# Side-chain edits in a minibinder against RsfS

The starting design is a 90-residue helical minibinder, modelled with its third helix lying across the ribosomal silencing factor RsfS from Bacteriovoracales.

Target sequence: MANEFVVKEVNKIFKQEDDQTKKMALAAAWIVANYKGINIKIYDVSESSSLCDYNIIATAQNTTQAKTMIDEIQYNLKQHGAKVLSLEGVSDGEWILLDCGDVIVHVFQELSRDIFDLDELWSGYPQVEIPQEYYFEHPETQATPKSDSTDNYF

Starting binder: GVSLEDLRARTLAEMKAVFERLDREHGGRVTLEEVRAEYEKLEPELLAKVGGSRRLRAVHEIAAHHVMRKVEKEIERREARRAAGEDDDD

Computed backbone of the complex, before any changes:
């Protein structure tokens, strides 16, 4: 069942005046940030790749979190017209690849991200800036916890 | 299917062998342009062996990138040594 808060926030992203493919990439990044993914990068490979325009790469803290991120991204991007061409690596959760054609999302466990080193592959490409507010928690009811491991540091 | 690790090792070995062959053909003085041109020429054939998996393709691409970086550094080292006069018999 879809998370209504996530659906509403993603809908806001798709209402912005911007290229549709870039909004897909930003929505994926927002969802990763909402589920406390870290080191989120959007590499713009559109000038040099005929296969896609954006690669989004992020680190999840565990395989359950990675699967949740991917499920939410897949659901929300489909609601905005994306076709899922393939989904790889779900069973182990070490590197999940969601291929939506012009946007490809990579969610890694930390060690696997270091091993496969795709950040190096794309280090020479422009990055799409991720708005800082994507990392903000809701201010009211979630301002109270303190030993919470979800406090927004990276 | 081919594992991600096996493909990485295969790609590294195949591309190193191409560099070594090309370098011998150029008397140990192959240029970066010549290596790039040879890799670009061979890339479609190498990728055809990888299959349809996007993860396997990405692994091939990063392995190829790592080899090219090592080749670039080696060629730069050779050129710096020649400019400094340390190895002028080539």
């Amino acid at each position: 069942m879809a998370n209504e808060f996530v659906v509403k926030e993603v809908n806001k992203i798709f209402k912005q005046e911007d290229d549709q493919t870039k909004k897909m990439a930003l929505a994926a990044a927002w969802i990763v940030a909402n589920y406390k993914g870290i080191n989120i990068k959007i590499y713009d490979v559109s000038e040099s790749s005929s296969l896609c325009d954006y690669n989004i790469i992020a680190t999840a803290q565990n395989t359950t979190q990675a699967k949740t991120m991917i499920d939410e991204i897949q659901y929300n991007l489909k609601q905005h017209g994306a076709k899922v061409l393939s989904l790889e690596g779900v069973s182990d959760g070490e590197w999940i690849l969601l291929d939506c054609g012009d946007v490809i999302v990579h969610v890694f466990q930390e060690l696997s991200r270091d091993i496969f080193d795709l950040d190096e592959l794309w280090s020479g490409y422009p990055q799409v800036e991720i708005p800082q507010e994507y990392y903000f928690e809701h201010p009211e009811t979630q301002a109270t916890p303190k030993s919470d491991s979800t406090d927004n540091y990276f | 299917g081919v594992s991600l690790e096996d493909l990485r090792a295969r790609t590294l070995a195949e591309m190193k062998a191409v560099f070594e062959r090309l370098d011998r053909e150029h008397g140990g003085r192959v240029t970066l342009e010549e290596v790039r041109a040879e890799y670009e020429k061979l890339e479609p054939e190498l990728l055809a062996k990888v299959g349809g998996s996007r993860r396997l393709r990405a692994v091939h691409e990063i392995a190829a990138h790592h080899v090219m970086r090592k080749v670039e550094k080696e060629i730069e080292r050779r050129e710096a040594r020649r400019a400094a006069g340390e190895d002028d018999d080539d």

All structures and binding effects here are computed estimates that would need experiments to confirm them.

Where helix 3 begins, binder R54 and R55 form salt bridges with target D99 and E88, respectively. Binder A58, V59 and I62 cover a hydrophobic surface that includes target W95, F116, L118 and L121. Farther along, binder H65 and R69 meet target E120, and binder H66 meets target D117. From helix 1, binder L4 rests against target W95 and F116.

Each candidate edits the parent, the best binder so far. Its edits carry forward only if it becomes the new parent.

## L7A and R55L

Q: What follows from L7A in helix 1 and R55L in helix 3?

A: The pair is predicted to impair binding greatly. Leucine 55 still lies against target W95 and L97, but loses the salt bridge to target E88 and the hydrogen bond to the W95 backbone. Binder position 7 has no steady target contact, though shrinking it could disturb the fold, so neither edit can take all the blame.

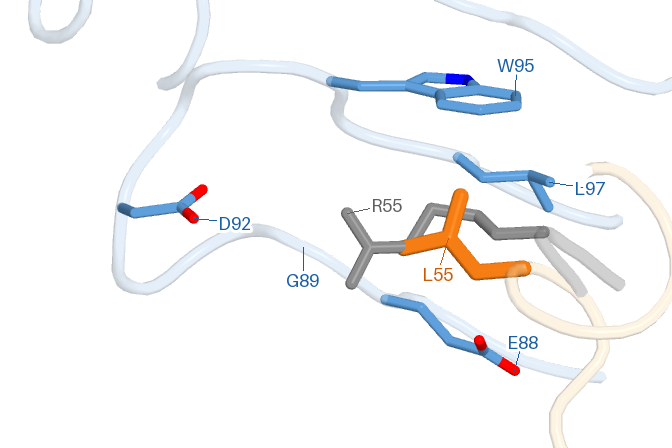
R55L near target E88, W95 and L97, with the old side chain gray, the new one orange and target residues blue. In every panel, a dashed line is a polar contact in that particular model; the text follows the consensus of the predictions, so the two can differ.

## L4S and R8P

Q: How does the binder fare with L4S and R8P in helix 1?

A: It underperforms badly in silico and cannot be placed reliably on the target. Serine removes the hydrophobic group that met target W95 and F116. Binder R8 only grazed target I115, but proline lacks a backbone NH and may distort the helix.

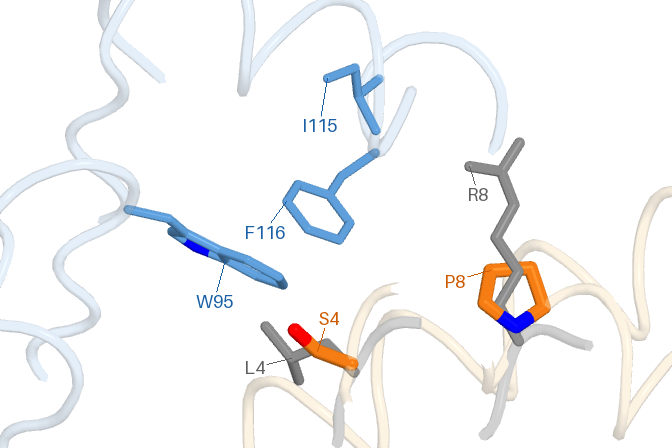
L4S and R8P beside target W95, I115 and F116.

## R55W

Q: What does R55W do by itself?

A: A much weaker binder is expected, with no dependable bound structure. Arginine lays its carbon chain along target W95 and L97 while pairing its charge with target E88. A rigid, neutral indole probably cannot fill both roles.

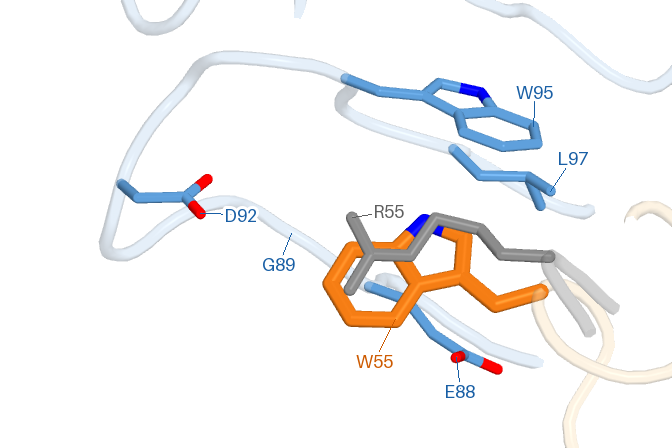
R55W with target E88, W95 and L97.

## R55F and I62Q

Q: How do R55F and I62Q, both in helix 3, compare with the parent?

A: The candidate underperforms in silico. Phenylalanine touches target G89, W95 and L97 but makes none of arginine's polar bonds. Glutamine 62 stays against target L118 and L121, while binder H65 and H66 lose their hydrogen bonds to target E120 and D117. Losses at either end of the interface could explain the result.

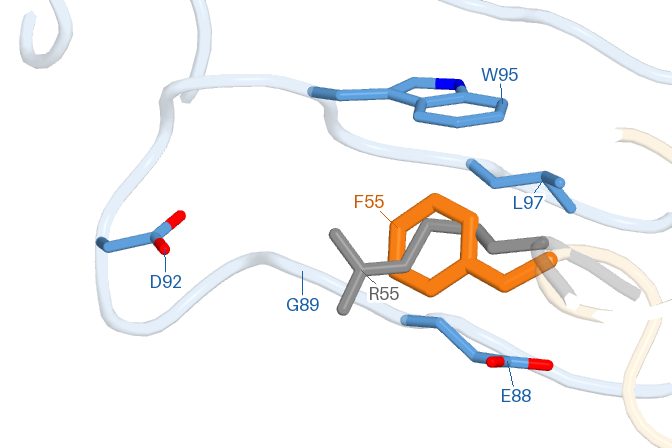
R55F among target E88, G89, W95 and L97.

## A58Y

Q: What happens when A58Y puts an aromatic ring on helix 3?

A: The edit is predicted to improve binding, and this candidate becomes the parent. Alanine reached only target W95 and L118. Tyrosine also reaches target L51, L97, I104, H106 and W122, and hydrogen-bonds to target N55. It appears to fill a largely hydrophobic pocket that a methyl group leaves vacant.

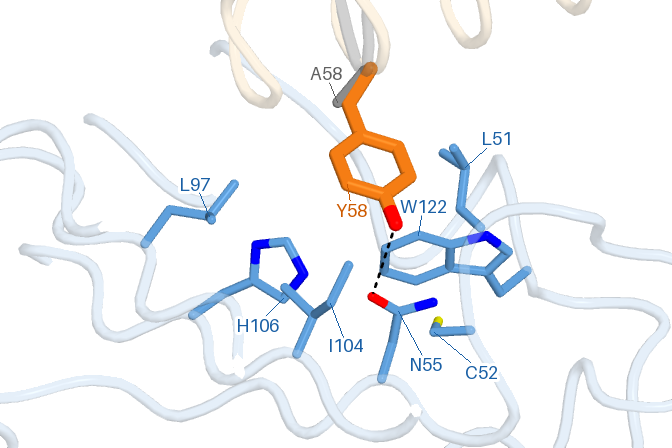
A58Y amid target L51, N55, L97, I104, H106 and W122.

## R10E, R55K and I62A

Q: With binder Y58 in place, what comes of R10E, R55K and I62A?

A: This candidate outperforms the parent in silico, and all three edits carry forward. Lysine 55 keeps the hydrogen bond to the target W95 backbone but lacks the E88 salt bridge. Alanine 62 touches only target L121, and binder position 10 stays off the interface.

Elsewhere, binder H65 and H66 lose hydrogen bonds, but binder E5 and R8 now meet target F116, and R8 bonds to the target I115 backbone. A smaller residue at 62 may let helix 1 settle closer, although no edit is isolated here.

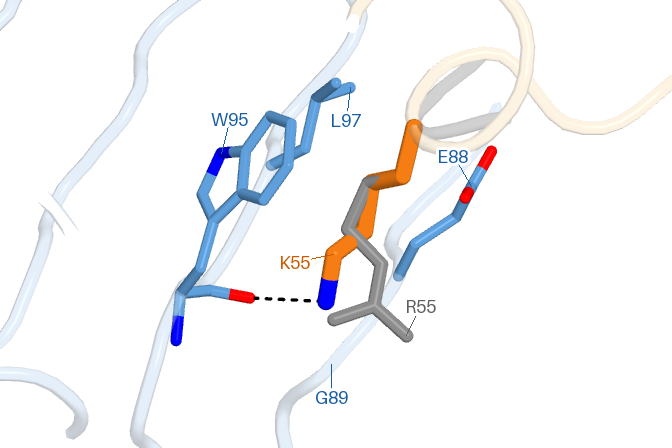
R55K next to target E88, W95 and L97.

## K55R and R69K

Q: Does it matter if K55R and R69K exchange basic side chains along helix 3?

A: Yes, the result is expected to be a stronger binder, and it is the new parent. Arginine 55 regains the salt bridge to target E88, lysine 69 keeps the one to target E120, and binder H65 again hydrogen-bonds to E120. Arginine's broad guanidinium group plausibly spans target E88 and the W95 backbone better than lysine's amine, but R69K may contribute too.

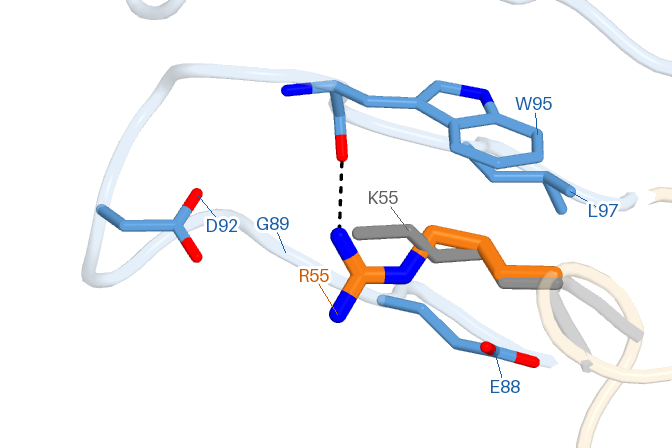
K55R alongside target E88, W95 and L97.

## Y58F

Q: What is the effect of removing a hydroxyl with Y58F?

A: Predicted binding is about the same, and the parent stays. The ring keeps its pocket contacts, while the hydrogen bond to target N55 goes, as does one from binder H65 to target E120. The hydroxyl seems to add little, perhaps because its bond only repays the cost of leaving water.

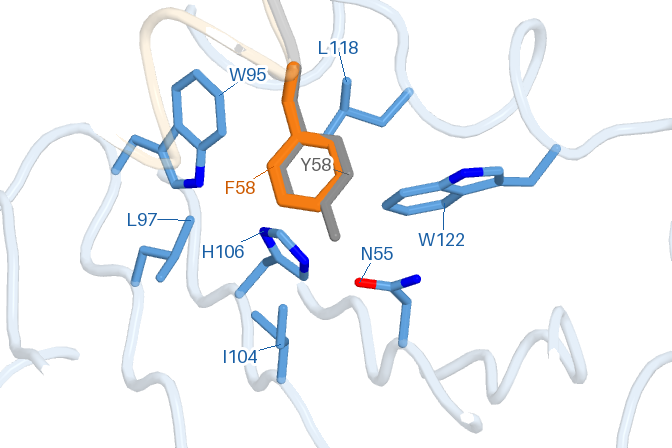
Y58F with target N55, W95, H106 and W122.

## L4I, E5D and R8G

Q: How does helix 1 respond to L4I, E5D and R8G?

A: Together they are predicted to impair binding. Isoleucine 4 keeps target F116 but loses W95, and aspartate 5, like the parent's glutamate, merely brushes F116. Glycine 8 gives up arginine's hold on target I115 and F116 and may also loosen the helix.

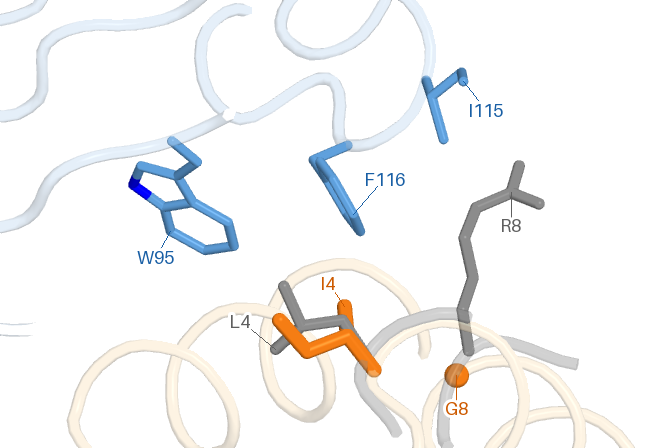
L4I and R8G near target W95, I115 and F116.

## R8I

Q: What does R8I change on its own?

A: It is expected to give a weaker binder. Isoleucine still touches target F116, but its side chain cannot donate a hydrogen bond to the target I115 backbone. This suggests that arginine's polar tip matters beyond simple hydrophobic contact.

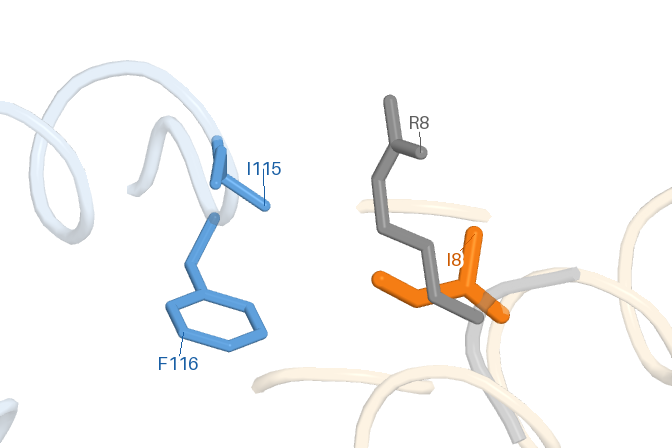
R8I beside target I115 and F116.

## Y58L

Q: How does an aliphatic side chain compare with the ring in Y58L?

A: The two are roughly level in silico, so tyrosine stays. Leucine contacts only target W95, L118 and W122, and the smaller footprint carries no clear penalty. Tyrosine, phenylalanine and leucine all reach target W122 whereas alanine does not, so reaching that far may matter more than aromaticity.

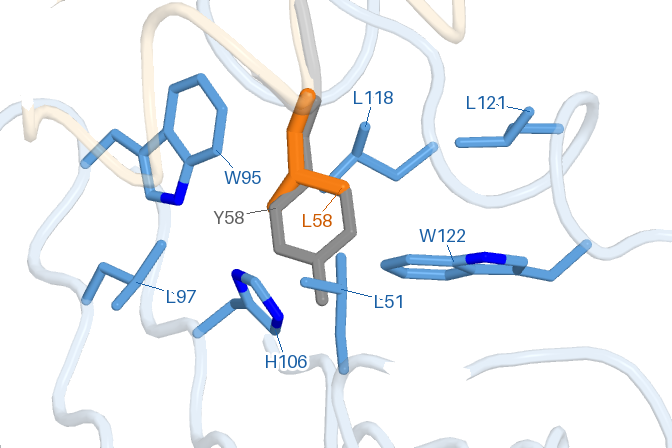
Y58L among target W95, L118 and W122.

## R8D, Y58F and H65N

Q: What results from combining R8D, Y58F and H65N?

A: The combination underperforms in silico. Aspartate 8 loses target I115 and F116, and asparagine 65 keeps target L121 but drops the hydrogen bonds to E120. Phenylalanine 58 still occupies the pocket and was neutral alone, which points to one or both of the other edits.

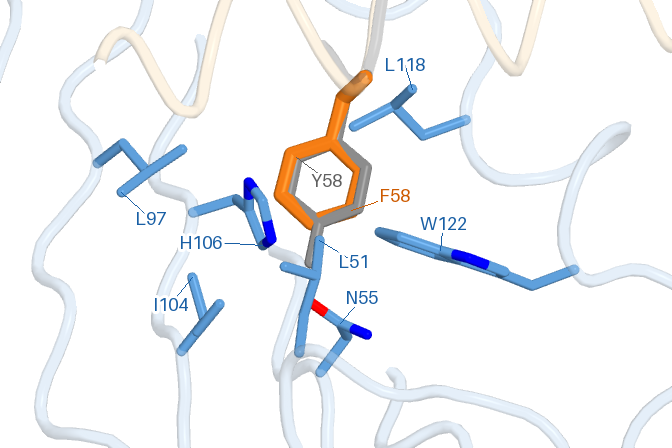
Y58F surrounded by target L51, N55, I104 and W122.

## R8G and R55E

Q: Where do R8G and R55E leave the design?

A: They are predicted to impair binding severely, and no trustworthy pose emerges. Glutamate 55 would put a negative charge beside target E88, probably turning attraction into repulsion. Glycine 8 also removes the side chain that held target I115 and F116.

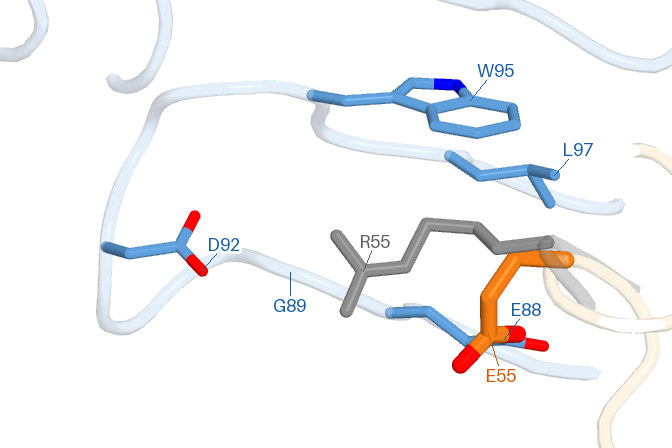
R55E, overlaid on the parent's pose, near target E88, D92 and W95.

## R8I, G52Y and E61K

Q: How does R8I behave alongside the loop edit G52Y and the helix 3 edit E61K?

A: A far weaker binder is expected. Isoleucine 8 touches target I115 and F116 without the hydrogen bond, tyrosine 52 finds no lasting partner, and lysine 61 stays against target L121. Binder A62 loses target L121, and binder H65 loses a bond to target E120. Replacing a loop glycine may strain the backbone, but the contacts alone do not explain so large a drop.

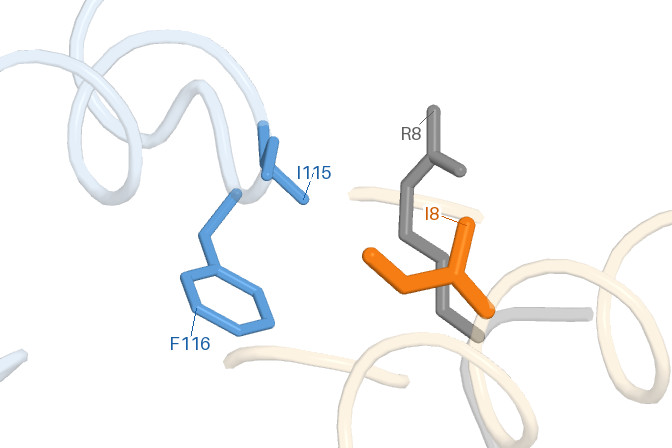
R8I with target I115 and F116.

## A62L

Q: What does added bulk in helix 3 do in A62L?

A: The candidate underperforms its parent in silico. Leucine adds target F116 and D117 to alanine's contact with L121. However, binder R8 loses target I115 and F116, and binder H65 loses its bond to the target E120 backbone. Bulk here seems to compete with R8, consistent with how little R8 did when position 62 was isoleucine.

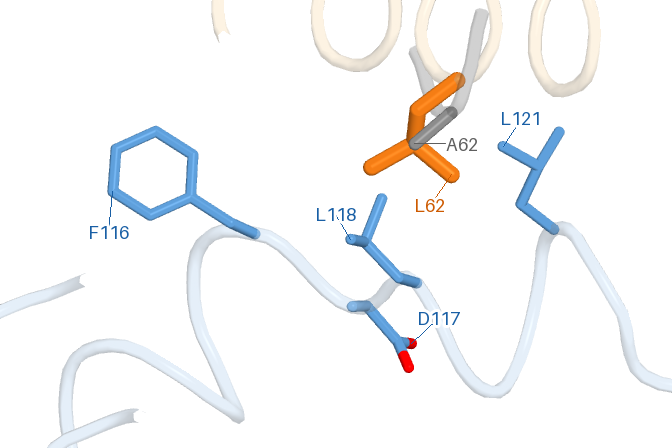
A62L near target F116, D117, L118 and L121.

## R54M

Q: What happens when R54M removes a charge at the start of helix 3?

A: Little change in binding is predicted, and the parent is kept. Methionine loses the salt bridge to target D99, retains target L97 and the backbone hydrogen bond to E88, and adds target L51. The bridge may be worth little, or the new hydrophobic contact may offset it.

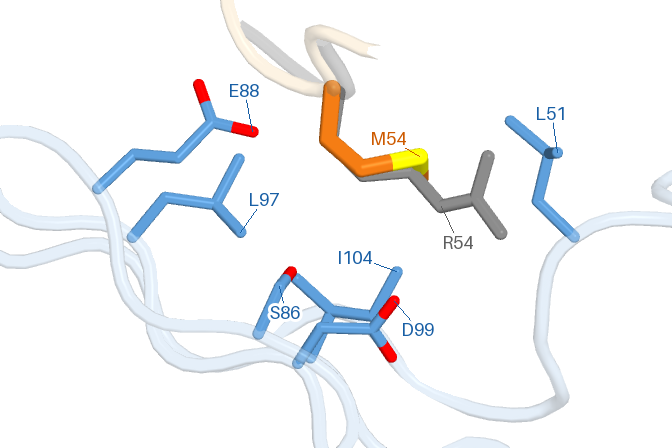
R54M with target L51, E88, L97 and D99.

## L56R and Y58L

Q: How do L56R and Y58L perform together?

A: They roughly match the parent in silico and are not carried forward. Binder position 56 makes no steady target contact with either side chain, and leucine 58 again meets target W95, L118 and W122. Binder R8 slips off target F116 while binder E5 gains target I115, with no evident net effect.

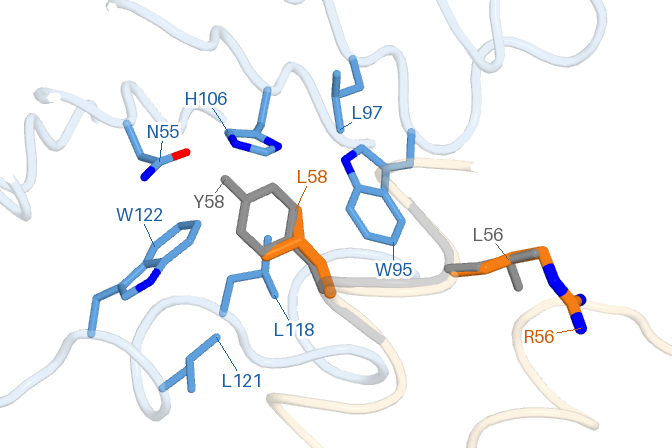
Y58L and L56R, shown with target W95, L118 and W122.

## R8I, R55G and E61K

Q: What is the outcome of R8I, R55G and E61K?

A: The candidate underperforms by a wide margin in silico, and its position on the target is uncertain. Glycine 55 has no side chain to offer target E88, W95 or L97, which probably compounds the cost of R8I. The share due to the charge reversal at binder position 61 is unknown.

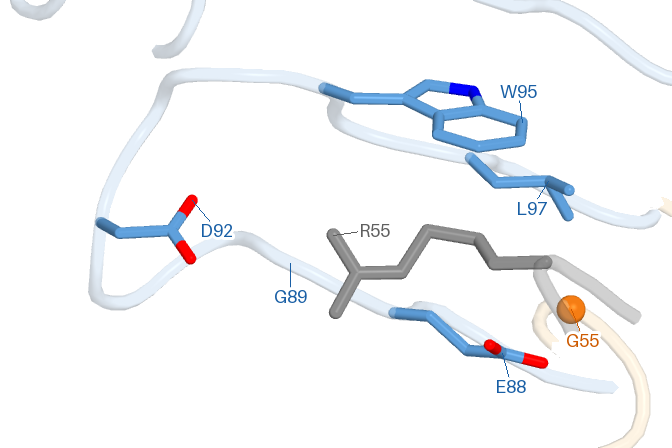
R55G, superimposed on the parent's pose, beside target E88, W95 and L97.

## The design with R10E, A58Y, I62A and R69K

The best design overall is the parent formed by K55R and R69K, in which position 55 is back to its starting arginine. It is expected to be a much stronger binder than the start, and its interface is predicted with confidence.

Final binder: GVSLEDLRAETLAEMKAVFERLDREHGGRVTLEEVRAEYEKLEPELLAKVGGSRRLRYVHEAAAHHVMKKVEKEIERREARRAAGEDDDD

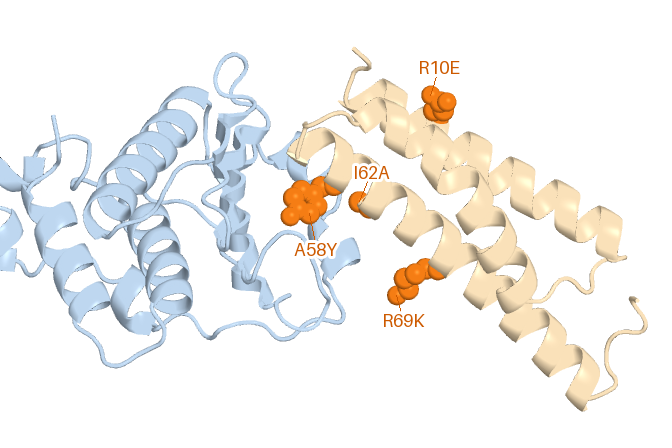
The final complex, with the target pale blue, the binder pale orange and side chains that differ from the start as orange spheres.

## What RsfS wants from a binder

The predictions favor arginine at binder position 55, where it pairs with target E88 and lies along target W95 and L97. At binder position 58 they favor a hydrophobic side chain long enough to reach target W122, with tyrosine, phenylalanine and leucine about equal.

Around target I115 and F116, the preferred binder arrangement is arginine at 8 with a small residue at 62. The best design also keeps binder L4 against target W95 and F116, and binder H65 and K69 at target E120, though these were edited only in combination. Binder position 54 tolerates methionine.

The predictions argue against acidic or uncharged replacements at binder position 55, giving up the hydrogen bond from position 8, crowding position 62, and probably putting proline or glycine into helix 1.